The binder covered a patch of an AAA-ATPase from Bongovirus made up of beta strand, the side of a neighboring helix and nearby loops, with a mix of hydrophobic and charged side chains.

Target sequence: MTVTNCVEPESKPRRLTIMGDRMAGKTHHLLDIAVDNAERGKLVLFDCSTVPLMAYTYDRCVREHARFGWPDSRAIKCLDGAREILFESGGKIIFNAGTAYVRRYSGPVDVHLIDDTDVDARADTELVIRSVLR

Starting minibinder, 69 residues: QDPLRIYLDEDGDFVLEFSDEIDDALLRRVVQHFPFLRTGSDDPEENEKLVRTFNRLIRRYLRRRRRRR

Co-folded model of the target and the binder:
């Protein structure tokens, strides 16, 4: 039996760093990216720097970006205890606190969004976007 | 003074830099193209071509908006 070189173990995810000032609206734009990808059926992991910020960012996404409960909303279920939003497409946004160990999501991730925290990017994704304070 | 720039860092990863507040429409256009960009490639020439293409599209978009003034 011959092991071939055409089994490259991993392709690197596309990586994007969004760099801007504190008031540049980076979190707002990351939430729009999260919703857009989830509406396309993607599994999105959104890492925040602290548990309180995770809770705040989840609430903000539900009210302002996912627009759950609106006539044109595609978000169909919000799991407040788990900080997850399920979309009609089958896509999902999972909010996590990257620097606090409470519960680490270990399942599949298509898009990893890392909002101003030092969490290591998931290597098994197709897209990684990290926001950085300039 | 471009409000939005894209380039490659020292590790070959893409950087999208804001100089000021950014138009939501422009950011959505950039994001829509990025999920479909090829990833996992270590071909720096291909990545530089992508950067040039994105910056050309960004400049064209910004020029069109200025002409509407």
């Amino acid at each position: 039996m011959t092991v071939t070189n055409c089994v490259e173990p991993e392709s690197k995810p596309r990586r994007l760093t969004i760099m801007g000032d504190r008031m540049a609206g980076k979190t707002h734009h990351l939430l729009d990216i999260a919703v857009d990808n989830a509406e396309r059926g993607k599994l999105v992991l959104f890492d925040c720097s602290t548990v309180p910020l995770m809770a705040y960012t989840y609430d903000r996404c539900v009210r302002e970006h996912a627009r759950f409960g609106w006539p044109d909303s595609r978000a169909i279920k919000c799991l407040d205890g788990a900080r997850e939003i399920l979309f009609e497409s089958g896509g999902k946004i999972i909010f996590n606190a990257g620097t606090a160990y409470v519960r680490r999501y270990s399942g599949p991730v298509d898009v990893h969004l890392i909002d101003d925290t030092d969490v290591d990017a998931r290597a098994d994704t197709e897209l990684v976007i990290r926001s950085v304070l300039r | 003074q471009d409000p939005l720039r894209i380039y490659l860092d020292e590790d070959g990863d893409f950087v999208l830099e804001f100089s000021d507040e950014i138009d939501d429409a422009l950011l959505r256009r950039v994001v829509q193209h990025f999920p479909f960009l090829r990833t996992g490639s270590d071909d720096p020439e291909e990545n530089e071509k992508l950067v040039r293409t994105f910056n050309r599209l960004i400049r064209r978009y910004l020029r069109r908006r200025r002409r509407r003034r």

Every structure here was predicted, and every effect came from comparing computed interfaces, with nothing measured. Each trial modified the working design, meaning the best one so far, and was compared with it. Substitutions always refer to the binder.

## Trial 1: L16Y, E17F, L27F

Aromatics replaced L16 and E17 in the binder's second strand and L27 in its first helix. The starting design had no reliable placement on the target, so their contacts were unknown. The variant underperformed in silico, and it too lacked a dependable pose.

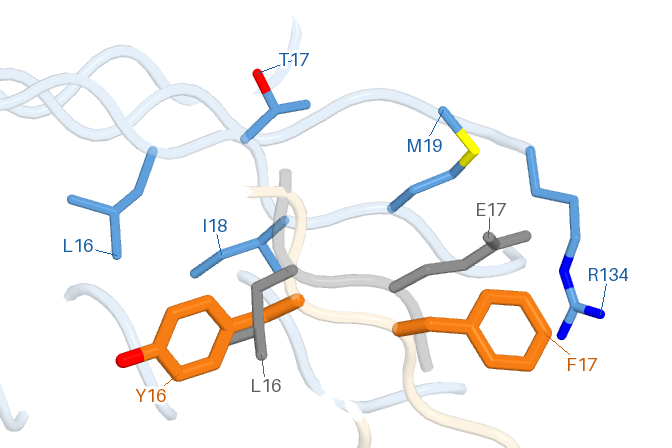
L16Y and E17F near target L16, T17, I18, M19 and R134, with old side chains gray, new ones orange and target residues blue. Only one of the repeated predictions is pictured each time, with dashes for its possible hydrogen bonds; only those that persist from model to model count as bonds in the text.

## Trial 2: E17I, R28F

Two charged residues with no known partners, one in the strand and one in the helix, became hydrophobic. Predicted binding was essentially unchanged. The pose remained uncertain, and the starting sequence was kept.

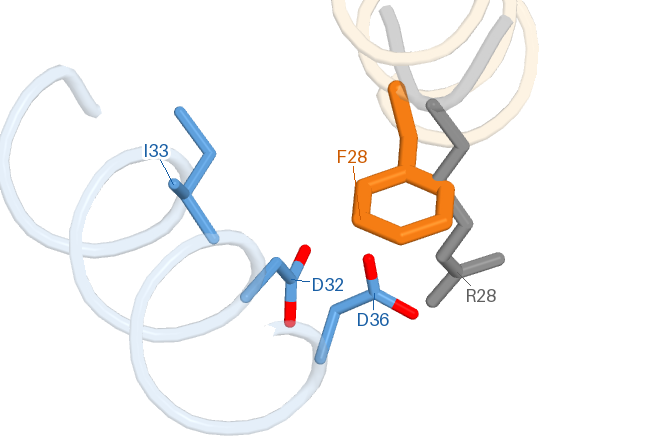
R28F with target D32, I33 and D36.

## Trial 3: L16G, F18Q, E21D

This trial removed two hydrophobic strand side chains and shortened an acidic loop residue, none with assignable contacts. The combination was expected to hurt. Glycine tends to weaken strands, but no trustworthy pose emerged to support that explanation.

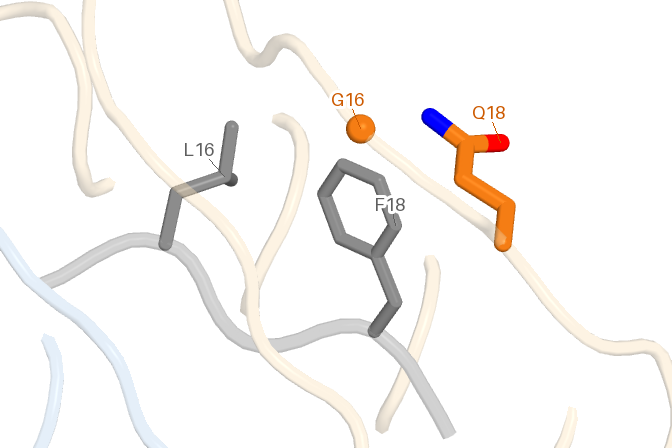
F18Q and L16G, with the old binder laid onto the new pose and no target residue close enough to draw.

## Trial 4: L16A, R28F

Binder L16 was trimmed to alanine and R28 again became phenylalanine, both from an undefined pose. Predicted binding was reduced, and the placement stayed unclear. Since R28F had appeared in a neutral pair, losing the leucine was a tentative suspect.

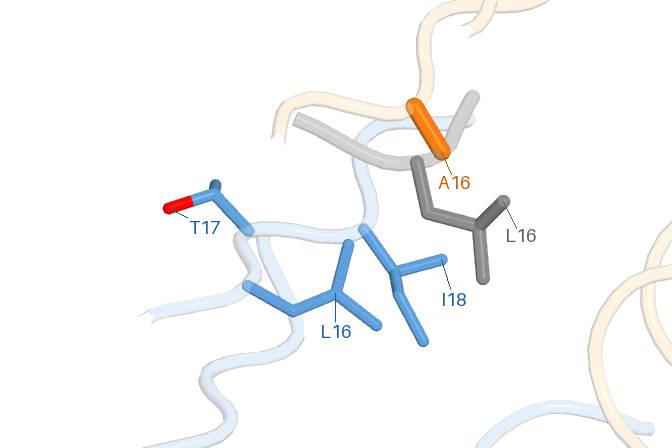
L16A with target L16, T17 and I18.

## Trial 5: L16D, E21F

Strand residue L16 took a negative charge while loop residue E21 lost one; neither had known contacts. The pair was predicted to destabilize the complex, again without a usable pose. All four variants that replaced binder L16 had now lost ground, though each carried other changes.

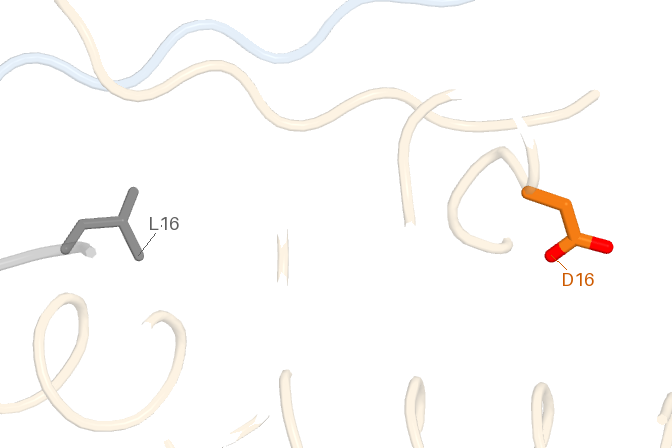
L16D, with the old binder laid onto the new pose and no target residue within drawing range.

## Trial 6: F18I, I22M

Strand residue F18 and loop residue I22, their partners still undefined, were exchanged for other hydrophobic residues. The variant performed about the same in silico. Its placement was no clearer, so this said little about either position.

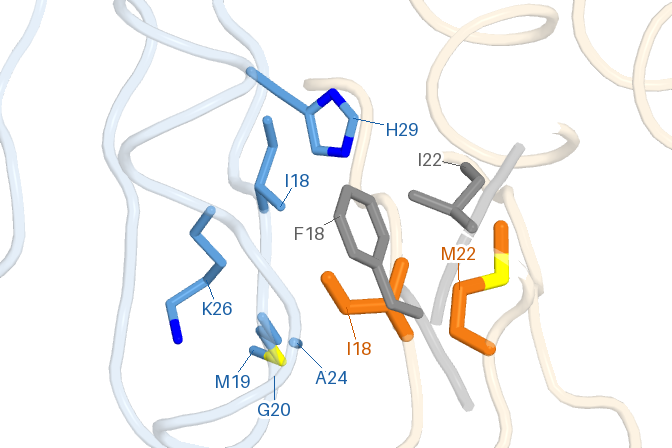
F18I and I22M with target I18, M19, G20, A24, K26 and H29.

## Trial 7: I22K, R28K

Lysines replaced loop residue I22 and helix residue R28, neither with established contacts. Predicted binding stayed about level, and the starting design remained the working design. K28 did form a modelled salt bridge with target D32, while K22 found no lasting partner.

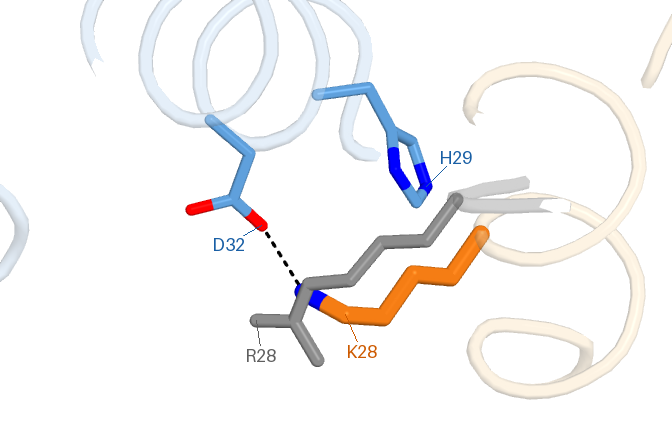
R28K with target H29 and D32.

## Trial 8: D20E, T39A

Loop residue D20 was lengthened and helix residue T39 shortened, both starting without assignable contacts. The variant outperformed the starting sequence in silico and became the working design.

A39 packed against target K42, D110 and E126, and its backbone hydrogen-bonded to target N37. E20 made no consistent contact. The smaller residue at 39 may have let the helix settle closer, although neither substitution was tested alone.

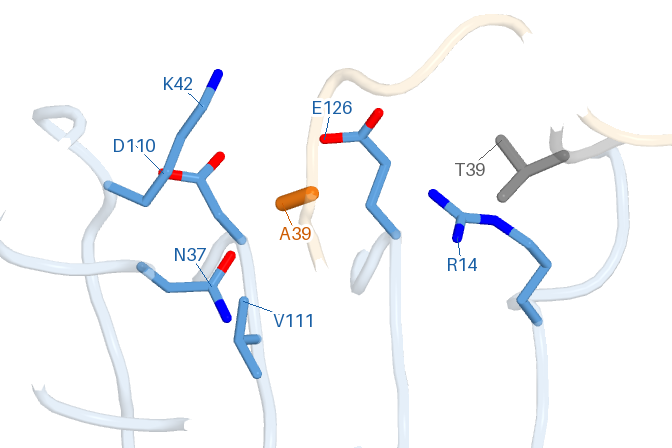
T39A near target R14, N37, K42, D110, V111 and E126, with the old binder laid onto the new pose.

## Trial 9: L16F, E17Q

Binder L16 made backbone hydrogen bonds with target T17 and M19, pairing the two strands, and rested on target I18. Binder E17 formed a salt bridge with target R134. Replacing them with phenylalanine and glutamine reduced predicted binding.

The pose became unreliable again. Leucine may have fitted this site better than the larger and smaller residues tried, and glutamine could not supply the charge for a salt bridge.

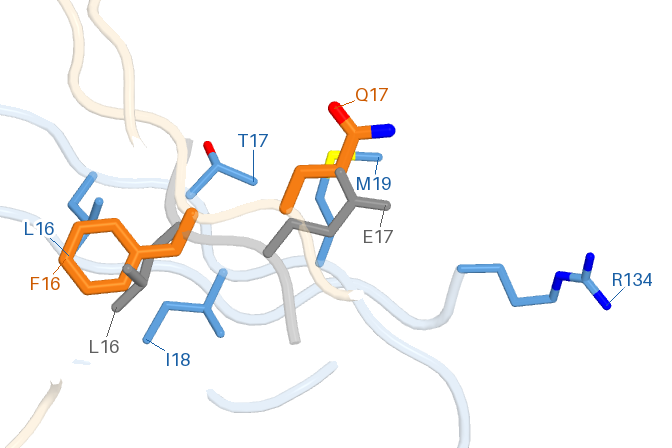
L16F and E17Q with target L16, T17, I18, M19 and R134.

## Trial 10: L26P, Q32S

Neither helix residue, L26 or Q32, touched the target consistently. Changing them to proline and serine was predicted to stabilize the complex, and both were carried forward.

S32 packed against target D32, while P26 had no regular partner. Binder R28 took over contact with target H29 from L27. Binder D24 lost a hydrogen bond to target H28 but also moved away from target D32, so relief of charge repulsion may have contributed.

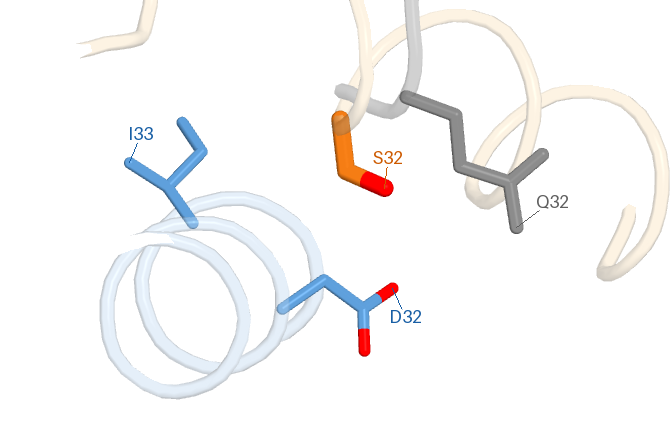
Q32S near target D32 and I33, with the old binder laid onto the new pose.

## Trial 11: F18A, R28K

Binder F18 lay against target I18 and H29 and paired through its backbone with target M19, while binder R28 leaned on target H28 and H29. With alanine and lysine in their places, predicted binding fell sharply.

A18 kept the strand pairing and added a backbone hydrogen bond to target R134, but lost the packing. K28 had no stable contact this time. Backbone bonds apparently could not make up for losing both side-chain contacts with target H29.

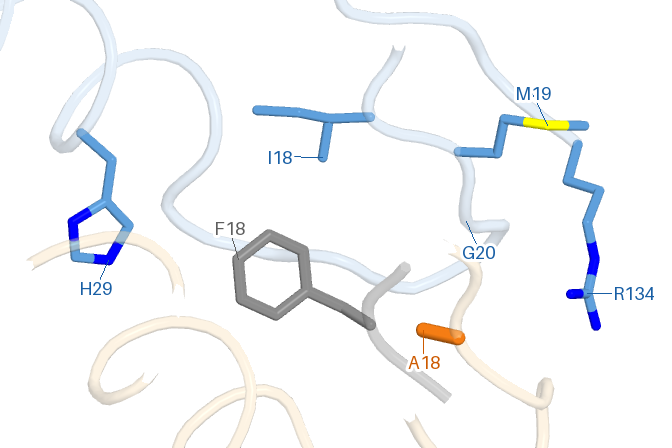
F18A with target I18, M19, G20, H29 and R134.

## Trial 12: F14W, R38W

Tryptophans replaced two binder residues. Strand residue F14 had paired with target R15 and T17 and touched target L16. Helix residue R38 had a backbone hydrogen bond to target R14 and a salt bridge with target D36, despite lying against the like-charged target R40. The variant underperformed in silico.

W14 preserved the old contacts, whereas W38 traded its polar interactions for packing on target R14 and L127. Binder L37 and A39 also lost backbone bonds to target N37, suggesting disruption at this end of the helix.

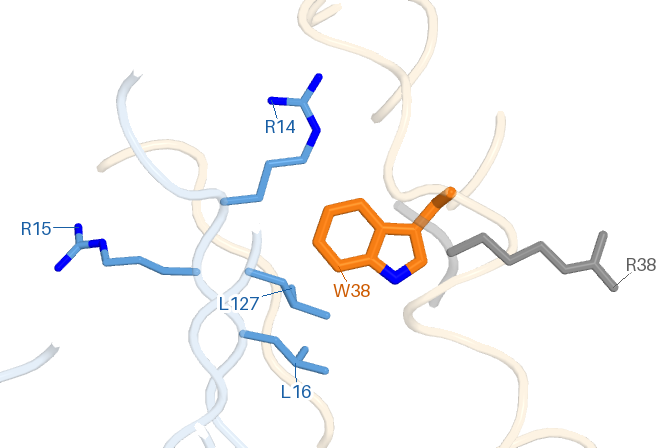
R38W near target R14, R15, L16 and L127, with the old binder laid onto the new pose.

## Trial 13: F14P, G40M

Proline replaced F14, which paired with target R15 and T17 and packed on target L16. Methionine replaced helix residue G40, which only grazed target R14 and E126. Predicted binding improved, and this became the working design.

P14, lacking a backbone NH, lost the bond to target R15 but kept the other contacts. The pose shifted: the backbones of binder M40 and L37 bonded to target R14, and binder V15 and L16 packed on target T17 and L16, respectively. This new seating may have outweighed several lost packing contacts.

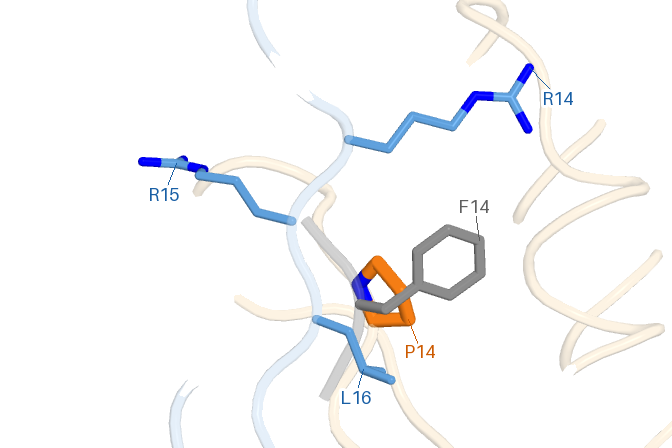
F14P with target R14, R15 and L16.

## Trial 14: V31A, H33R

In the binder's helix, V31 packed against target H29, and H33 touched and hydrogen-bonded to target D36. Alanine and arginine at these positions were expected to hurt.

Both new residues merely brushed those partners, and binder R38 lost its backbone bond to target R14. Arginine formed no salt bridge with the aspartate, so fit probably mattered more here than complementary charge.

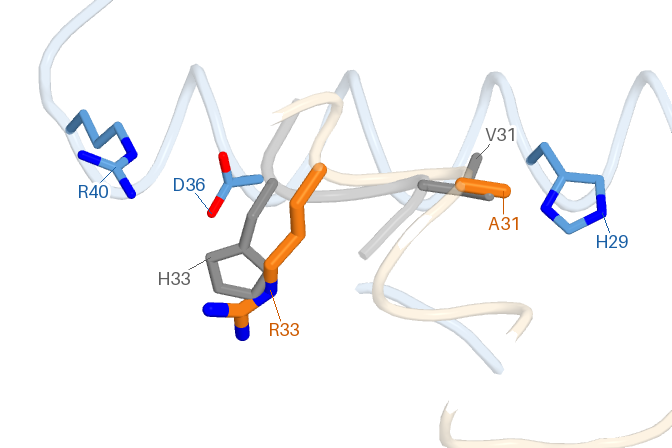
H33R and V31A with target H29, D36 and R40.

## Trial 15: L4M, E21P, F36H

Binder L4, in the first strand, and F36, in the helix, had no persistent contacts, while loop residue E21 skimmed target M23 and A24. The three substitutions together outperformed the working design in silico and were retained.

H36 hydrogen-bonded to target D36 and R40, P21 packed on target A24, and M4 stayed out of contact. Binder P35 gained contacts with target R14, I33 and L127, while R38 left both target D36 and R40. Histidine can donate and accept hydrogen bonds, which plausibly suited this mixed-charge patch.

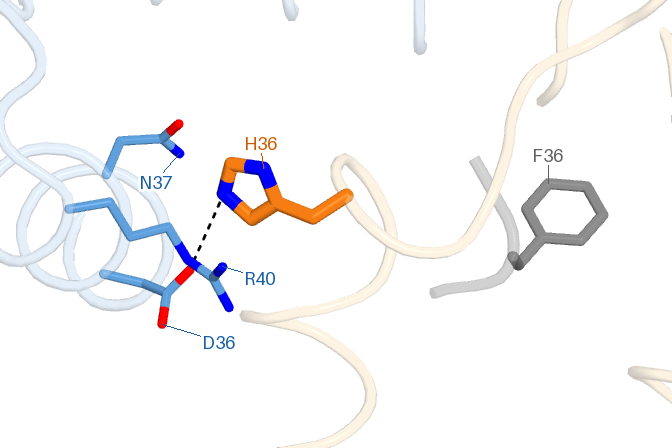
F36H near target D36, N37 and R40, with the old binder laid onto the new pose.

## Trial 16: D13A, E20M

Two binder acids were neutralized: strand residue D13, which lay against target R15, and loop residue E20, which hardly reached target A24. The variant underperformed by a wide margin in silico.

The replacements kept similar contacts, though binder E17 no longer packed on target M19. Losing a negative charge beside target R15 may have mattered, but the contacts did not explain so large a drop.

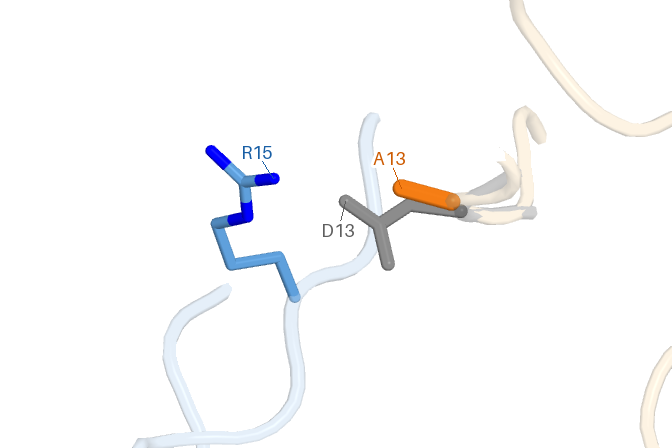
D13A with target R15.

## Trial 17: E17D, D24E, R29Y

Binder E17 rested on target M19, loop residue D24 had no regular partner, and helix residue R29 just reached target W70. Their replacement was predicted to destabilize the complex greatly.

The pose shifted. D17 kept its packing and formed a salt bridge with target R134, and Y29 made no lasting contact. E24 touched target H29 but approached the negative target D32. That repulsion, along with binder F18 leaving target H29 and R28 leaving target H28, probably outweighed the salt bridge.

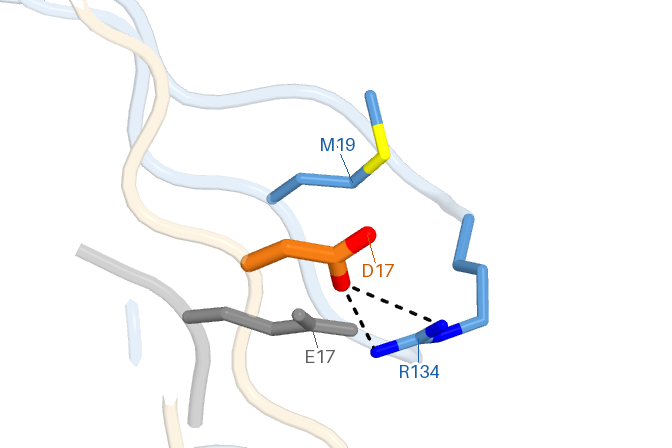
E17D with target M19 and R134.

## Trial 18: F18I, A25T

Isoleucine replaced F18, which still bridged target I18 and H29, and threonine replaced helix residue A25, which had no steady partner. Predicted binding was greatly reduced.

Binder I18 kept the phenylalanine's partners and added target A24, while T25 found none. However, binder L16, E17 and I22 lost their packing on target L16, M19 and H29, respectively. A branched side chain may have seated the strand less well than a flat ring, an effect the uncertain pose of trial 6 could have hidden.

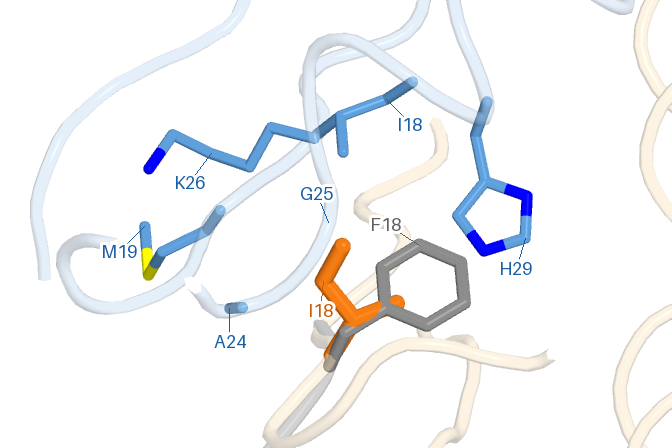
F18I with target I18, M19, A24, G25, K26 and H29.

## Trial 19: D2P, P35A

D2, in the binder's N-terminal loop, had no consistent contact. Helix residue P35 packed on target I33, L127 and I129 and made a backbone hydrogen bond to target R14. The two substitutions were expected to help and were kept.

P2 made no steady contact, and A35 retained only target I33. Binder H36 lost its bond to target D36, but R38 bonded to the target R15 backbone, A39 bonded to target R14, and binder L16 regained target I18. Removing a proline may have allowed a more regular helix.

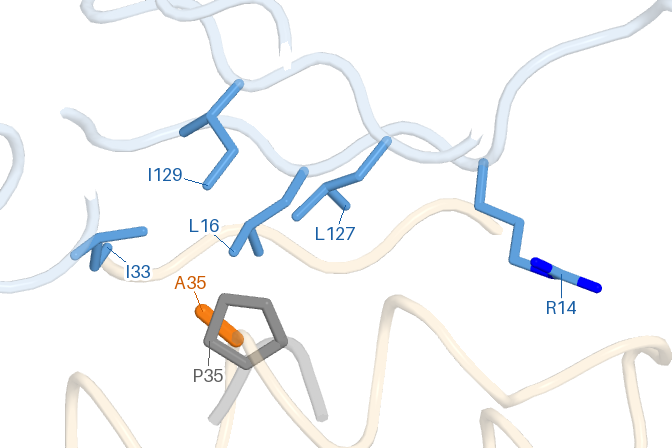
P35A with target R14, L16, I33, L127 and I129.

## The resulting design

The trial 19 design was the best overall. It carried D2P, L4M, F14P, D20E, E21P, L26P, Q32S, P35A, F36H, T39A and G40M, far outperformed the start in silico, and had a confidently predicted interface.

Final sequence: QPPMRIYLDEDGDPVLEFSEPIDDAPLRRVVSHFAHLRAMSDDPEENEKLVRTFNRLIRRYLRRRRRRR

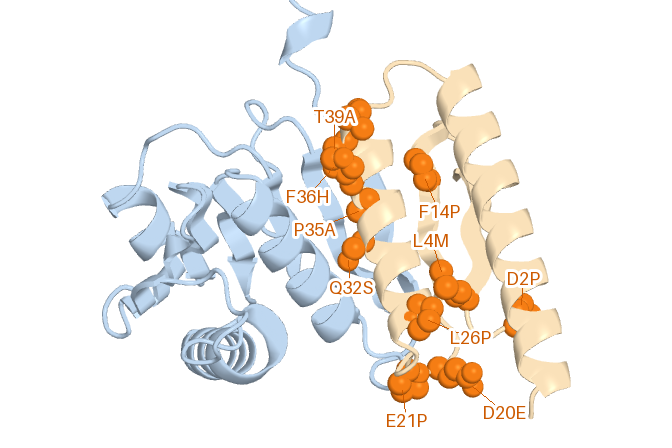
The final complex, with the target pale blue, the binder pale orange and side chains that differ from the start as orange spheres.

## What the predictions favored

Because substitutions came in groups, these preferences were inferences. The predictions favored a binder strand paired with target T17 and M19 through the backbones of positions 14, 16 and 18. Leucine at 16 covered target L16 and I18, and phenylalanine at 18 bridged target I18 and H29. Acidic binder residues D13, E17 and D42 formed salt bridges with target R15, R134 and R14, respectively.

Along the binder's helix, the models favored arginine at 28 against target H28 and D32, valine at 31 on target H29, and phenylalanine at 34 on target L16. Small residues suited 32, 35 and 39, with histidine at 36 beside target R40 and arginine at 38 reaching the target R15 backbone.

The changes to avoid, on these predictions, were replacing binder L16 or F18, stripping the strand's acidic charges, placing tryptophan at 38, and bringing a negative side chain close to target D32.